# Substitutions in a minibinder against a BppU N-terminal domain-containing protein

The target is a BppU N-terminal domain-containing protein from the Terrabacteria group.

Target sequence: MKKVMFDSEQYPDFTYENNGVGTVKVQVSAANQAFPLEGIEIEISKEINGDEVVFFTGKTNSSGIIDDIYLPAKKGKKDIESASDIIYTTYIITATNPKTNAIKKYDIAVFDGMKIIQPITFSTIS

Starting binder sequence: DLYLGYEIIVHQELPSREDPKELGLPPVAIEKDGEITIFPAEASIEAIQKAVLKAKKYIKENQ

Predicted structure:
Amino acid sequence: MKKVMFDSEQYPDFTYENNGVGTVKVQVSAANQAFPLEGIEIEISKEINGDEVVFFTGKTNSSGIIDDIYLPAKKGKKDIESASDIIYTTYIITATNPKTNAIKKYDIAVFDGMKIIQPITFSTIS
Amino acid sequence: DLYLGYEIIVHQELPSREDPKELGLPPVAIEKDGEITIFPAEASIEAIQKAVLKAKKYIKENQ
């Protein structure tokens, strides 16, 4: 089992099945969104064929934000009749505060053609 | 991408793995020409799927 950066040529089945794109905005704060947190490390990953595959790494800006993250997603269906027809691709967001060593992990669903906003809140103590 | 002229926005207030919590926030919004419409759902992927379905049906009905 390895941890690797995503390369579409090394994961052809995933790339074929996930030929749509969703966008992600991460917003990190403390004290119930009262204080944006700068410098929070964000990693977005997925387990593929037993590997931990990293799709994004970055740090939040002075507003606690990382915007315009593009992730592969299953292509949306044109014939939408039920909720199960609203398909998505899951990822894990790992947020690390380097000042406190606090870590939070979220399961996030990414939908083709949609903007995904993921708020992340740390307590003021940790 | 716009869906028939609308941006579809999903706020995912799903619980973290370390601090699971149930929240009742509006997870799906659509926007056109500065106007926003909210489609509420509980904090689960299944509820988000239902809210997205409602949003897309609303958009089609307002063409």

All structures and effects on binding described here are computed, not measured.

## I9→T + V10→W

In the binder's first strand, I9 rests on target I117, while V10 touches target I116 and forms backbone hydrogen bonds with K115 and I117. With both replaced, predicted affinity falls, and the starting design remains the parent. W10 keeps the strand pairing and reaches target A109 and F111, and T9 shifts to target K115. Binder Q12, however, loses its hold on target A109, so the bulky indole may crowd it.

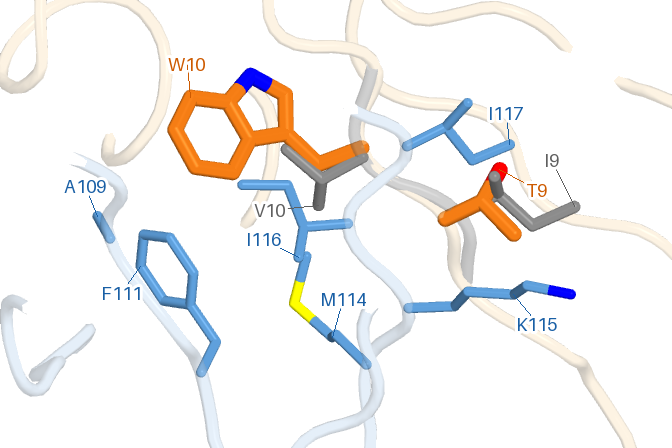
V10→W and I9→T, with old side chains in gray, new ones in orange, and target A109, F111 and M114 to I117 in blue. Here and below, any dashes link polar atoms that lie close in one sampled model; the text follows the consensus of the predictions, so the two can differ.

## Q49→F + K56→L

On the binder helix, Q49 lies against target A83, I86 and Y88 and hydrogen-bonds to the backbone of A83 and I86. Binder K56 only grazes target I86 and M114. Predicted affinity is essentially unchanged, and the parent stays. F49 retains only target Y88, while L56 meets target I80 and M114. New nonpolar contact may offset the lost hydrogen bonds.

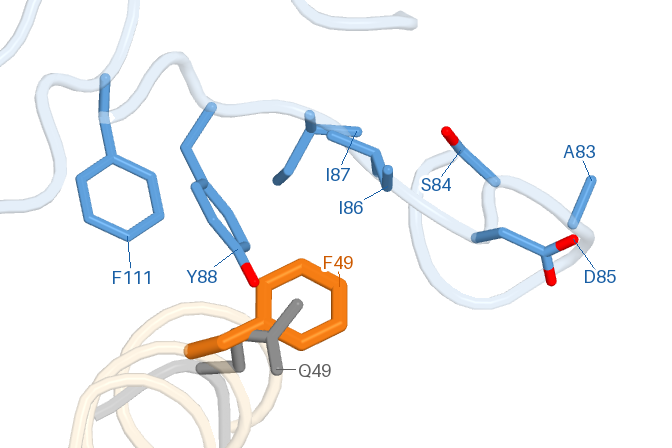
Q49→F beside target A83 to Y88 and F111.

## D1→N + H11→N

Binder D1 brushes target G113, and binder H11 sits against target I117. The modelled interface improves, making this variant the parent. N1 settles onto target G113, N11 keeps the I117 contact, and binder K56 reaches target I80, although binder E18 loses its hydrogen bond to target K105. Removing a negative charge may ease the approach of the binder's terminus, but neither substitution is tested alone.

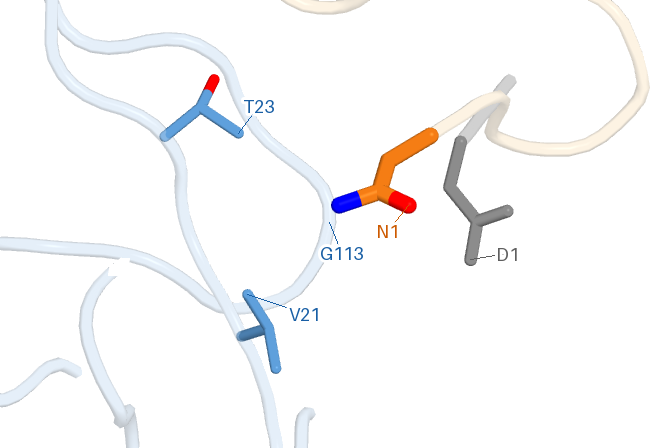
D1→N with target V21, T23 and G113.

## I8→P + K50→D

Binder I8 leans on target M114 and pairs with the backbone of K115, while binder K50 touches target A83. Predicted affinity falls sharply, and the parent is kept. The variant cannot be placed reliably on the target. Proline lacks an amide hydrogen and fits poorly in strands, so it plausibly disrupts the pairing, though aspartate could also weaken the helix.

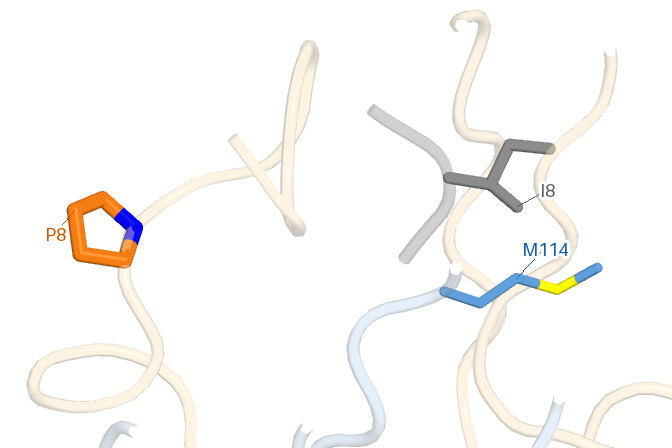
I8→P near target M114, with the variant overlaid on the parent's pose.

## L23→I + L25→Y

These leucines occupy a binder loop and make no lasting contact with the target. Replacing them is expected to enhance affinity, and both substitutions are carried forward. Neither new side chain engages the target, but binder E18 regains its hydrogen bond to the backbone of target K105. An indirect effect on loop shape is possible.

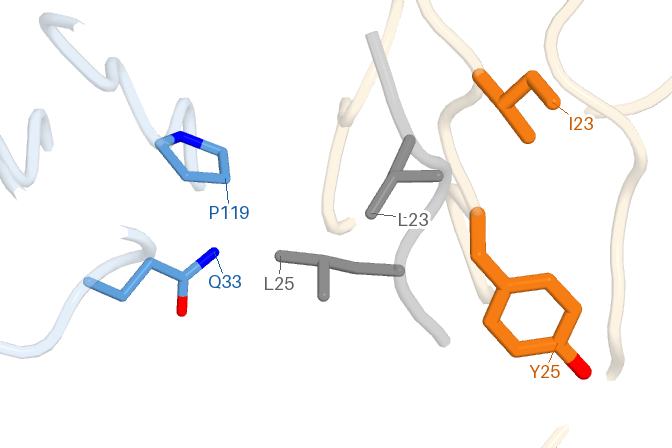
L25→Y and L23→I with target Q33 and P119.

## I8→F + E18→Q

In the parent, I8 contacts target M114 and K115, and E18 lies on target K104 while bonding to the K105 backbone. The modelled interface deteriorates severely, and the variant is dropped. The binder shifts, leaving F8 and Q18 without stable partners. Binder V10 loses its strand pairing, and binder I36 pairs with target K115 instead. The phenyl ring may be too large for the original arrangement, although Q18 may contribute.

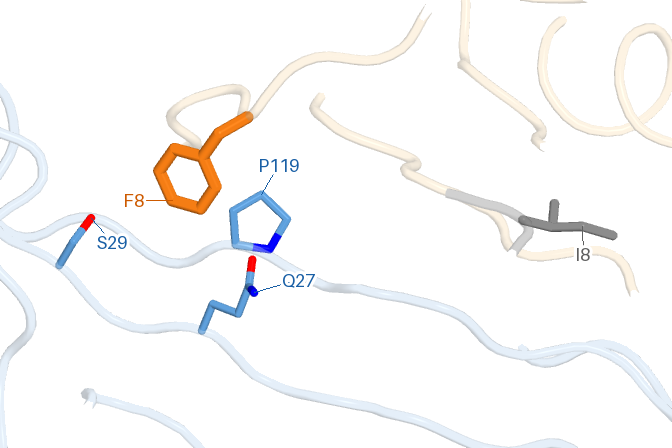
I8→F with target Q27, S29 and P119, the parent overlaid on the variant's pose.

## K21→N + S44→T + L53→H

Binder loop residues K21 and S44 have no stable target partners, whereas L53, on the helix, touches target S82 and A83. Predicted affinity rises, and the variant becomes the parent. H53 preserves those contacts, adds target I86 and hydrogen-bonds to the A83 backbone, while N21 and T44 remain unengaged. A ring that both packs and bonds may suit this stretch of the target, though the gain belongs to the substitutions jointly.

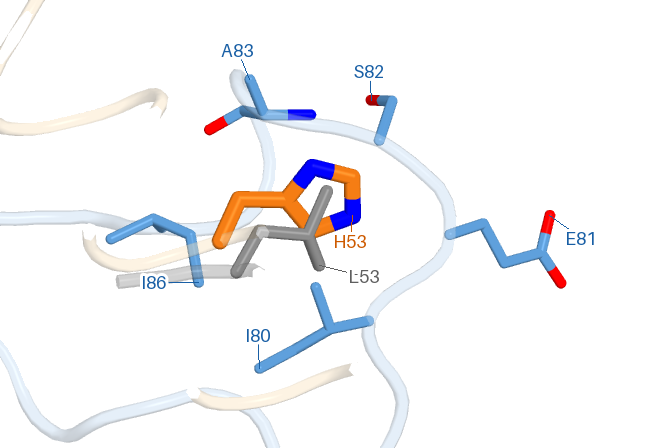
L53→H beside target I80 to A83 and I86.

## P27→Y

P27 lies in the binder's second strand, away from the target. With tyrosine here the modelled interface improves, and the substitution is retained. Y27 makes no target contact either. Binder Q12 gains a hydrogen bond to target Q118, while binder V10 and N11 lose contact with target F111 and I117, respectively. Tyrosine suits a strand better than proline does, so the benefit may come through the binder's own fold.

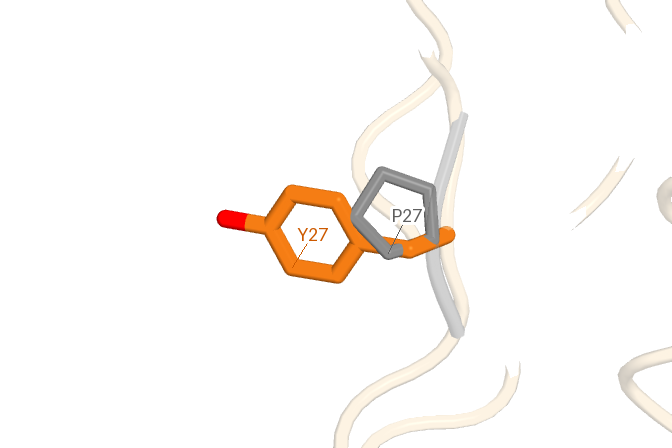
P27→Y, with no target residue near enough to be drawn.

## L14→R

From a binder loop, L14 skims target Y106, D107 and Q118. Arginine leaves predicted affinity about level and is not adopted. R14 hydrogen-bonds to the backbone of target D107, but binder Q12 gives up its contact with target I108 and its recently acquired bond to Q118. These changes may cancel.

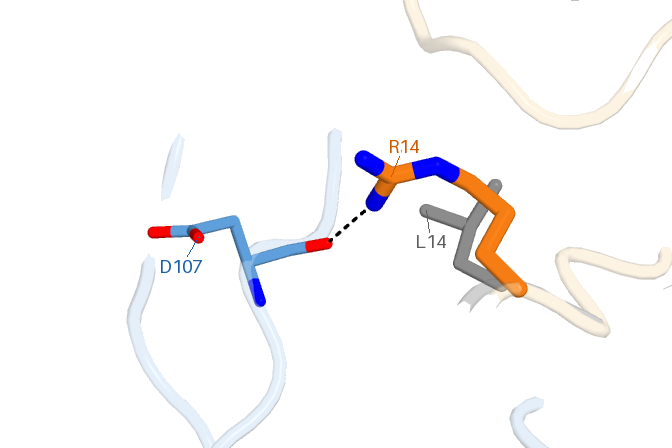
L14→R next to target D107.

## P15→L + E18→Q + V52→I

Binder P15 lightly touches target Y106, binder E18 engages target K104 and K105, and binder V52 sits among target I86, F111 and M114. This combination is expected to reduce affinity, so the parent stands. L15 remains peripheral and I52 keeps the same partners, but Q18 loses both packing and hydrogen bonding to target K105. Losing a negative charge beside these lysines is a plausible cause, though it is not isolated.

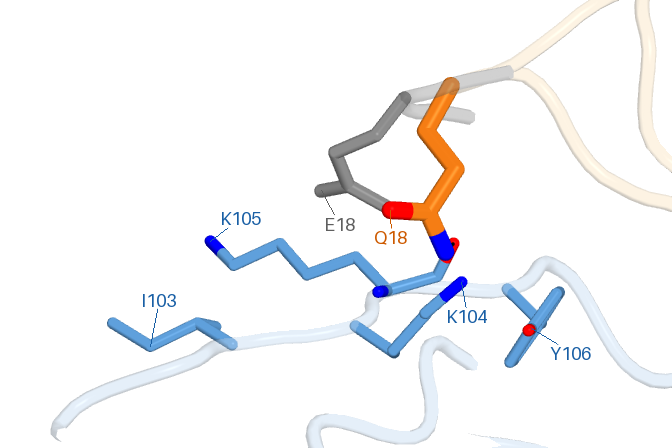
E18→Q alongside target I103 to Y106.

## I8→L + E18→V

This variant alters binder I8, which meets target M114 and K115, and binder E18, which meets target K104 and K105. Predicted affinity falls, and neither substitution is kept. L8 reproduces the isoleucine's contacts, whereas V18 holds only target K104. The resemblance to Q18 suggests that glutamate matters here, although a cost from leucine cannot be excluded.

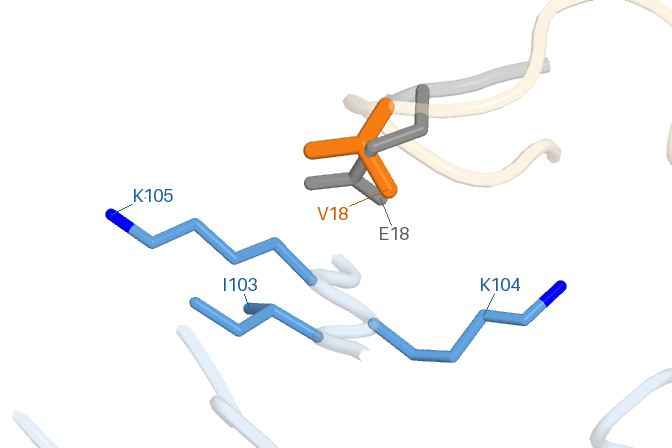
E18→V alongside target I103, K104 and K105.

## K60→V

Near the end of the binder helix, K60 makes glancing contact with target K78. The modelled interface is about as good as before, and the parent is retained. V60 has no persistent partner and other contacts are unaffected, suggesting that this position contributes little.

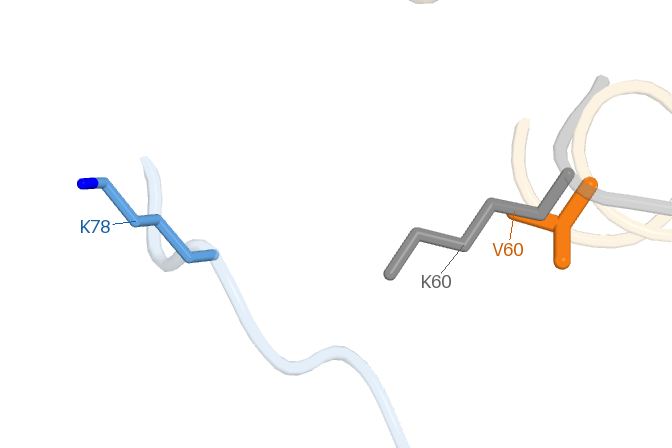
K60→V with target K78.

## V10→I

Binder V10 pairs with the backbone of target K115 and I117, its side chain resting on I116. Predicted affinity holds steady, so valine stays. I10 maintains these interactions and extends to target F111 and M114. The site appears to accommodate a slightly larger β-branched residue without rewarding the added contact.

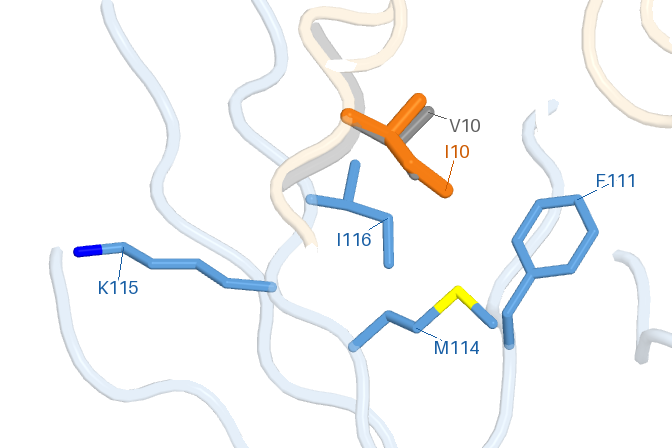
V10→I among target F111, M114, K115 and I116.

## V10→Y + R17→N

Binder V10, on target I116, is replaced along with binder R17, which lies against target I92 and K105, pairs with the K105 backbone and forms a salt bridge with D107. The pair is expected to reduce affinity greatly and is discarded. N17 keeps the backbone pairing but loses target I92 and trades the salt bridge for a hydrogen bond. Y10 reaches target F111, while binder Q12 loses packing on target A109 and I116. Aromatic crowding, as suspected for W10, and the missing charge may both contribute.

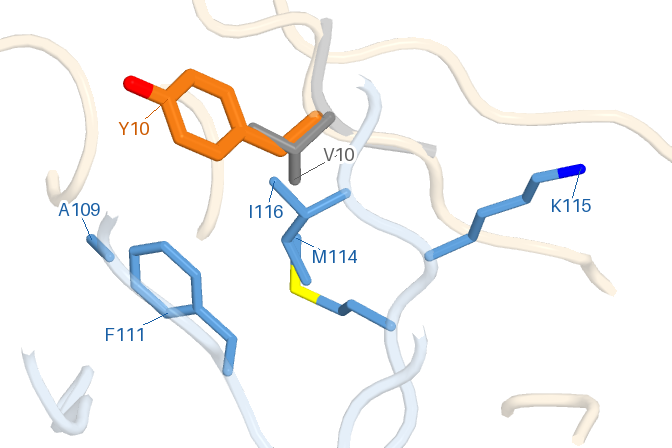
V10→Y among target A109, F111 and M114 to I116.

## I8→E + E13→R + R17→W

In the parent, I8 covers target M114, E13 hydrogen-bonds to target Q33 and touches P119, and R17 forms the salt bridge to target D107. The modelled interface deteriorates markedly, leaving the parent in place. The binder moves, none of the new residues finds a stable partner, and binder V10 loses its backbone bond to target K115. Placing a charge against methionine while removing the salt bridge could explain this, but the effects cannot be separated.

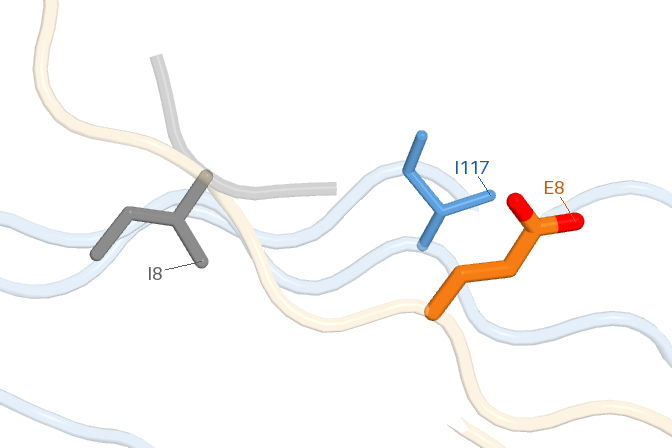
I8→E with target I117, the parent overlaid on the variant's pose.

## I8→V + E22→S

Binder I8 contacts target M114 and K115, and binder loop residue E22 forms a salt bridge with target K104. There is little change in predicted affinity, and the parent is kept. V8 preserves both packing and backbone pairing, while S22 lets go of the target. Valine thus seems adequate and this salt bridge dispensable, unless opposing effects cancel.

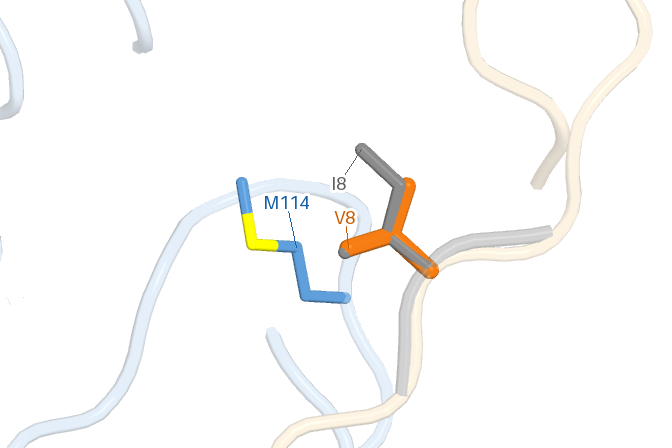
I8→V next to target M114.

## The final design and what the target favors

The best design carries D1→N + H11→N + K21→N + L23→I + L25→Y + P27→Y + S44→T + L53→H. Its predicted affinity is far above that of the start, and its interface is modelled with confidence.

Final binder sequence: NLYLGYEIIVNQELPSREDPNEIGYPYVAIEKDGEITIFPAEATIEAIQKAVHKAKKYIKENQ

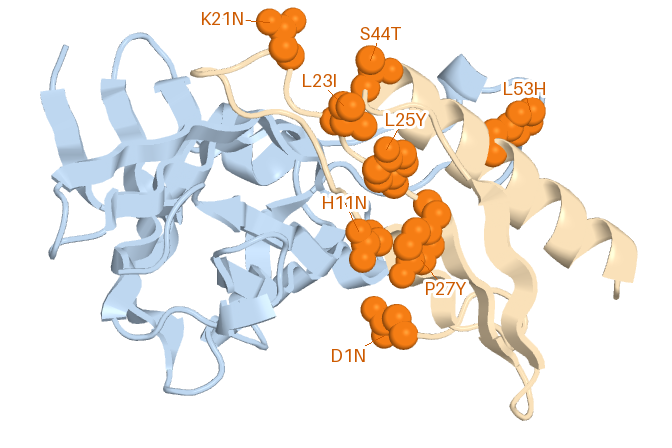
The final complex, with the target in pale blue, the binder in pale orange and side chains that differ from the start as orange spheres.

The predictions favor a binder strand that pairs with target K115 and I117, carrying compact aliphatic residues, isoleucine or valine, at positions 8 and 10. In the following loop, they favor keeping binder Q12 against target A109, I116 and Q118, arginine at 17 opposite target D107, and glutamate at 18 beside target K104 and K105.

On the binder helix, nonpolar I45, I48 and V52 cover the target patch around I86, Y88, F111 and M114. Binder Q49 and H53 hydrogen-bond to the adjacent target backbone, although F49 is tolerated together with L56. Positions outside the interface also matter, most clearly binder 27, where tyrosine is preferred to proline.

The predictions disfavor variants with proline, phenylalanine or glutamate at binder position 8, large aromatics at 10, or loss of the charges at 17 and 18, with the caveat that each was tested alongside other substitutions. Added contacts alone, as with binder I10, are not enough to raise predicted affinity.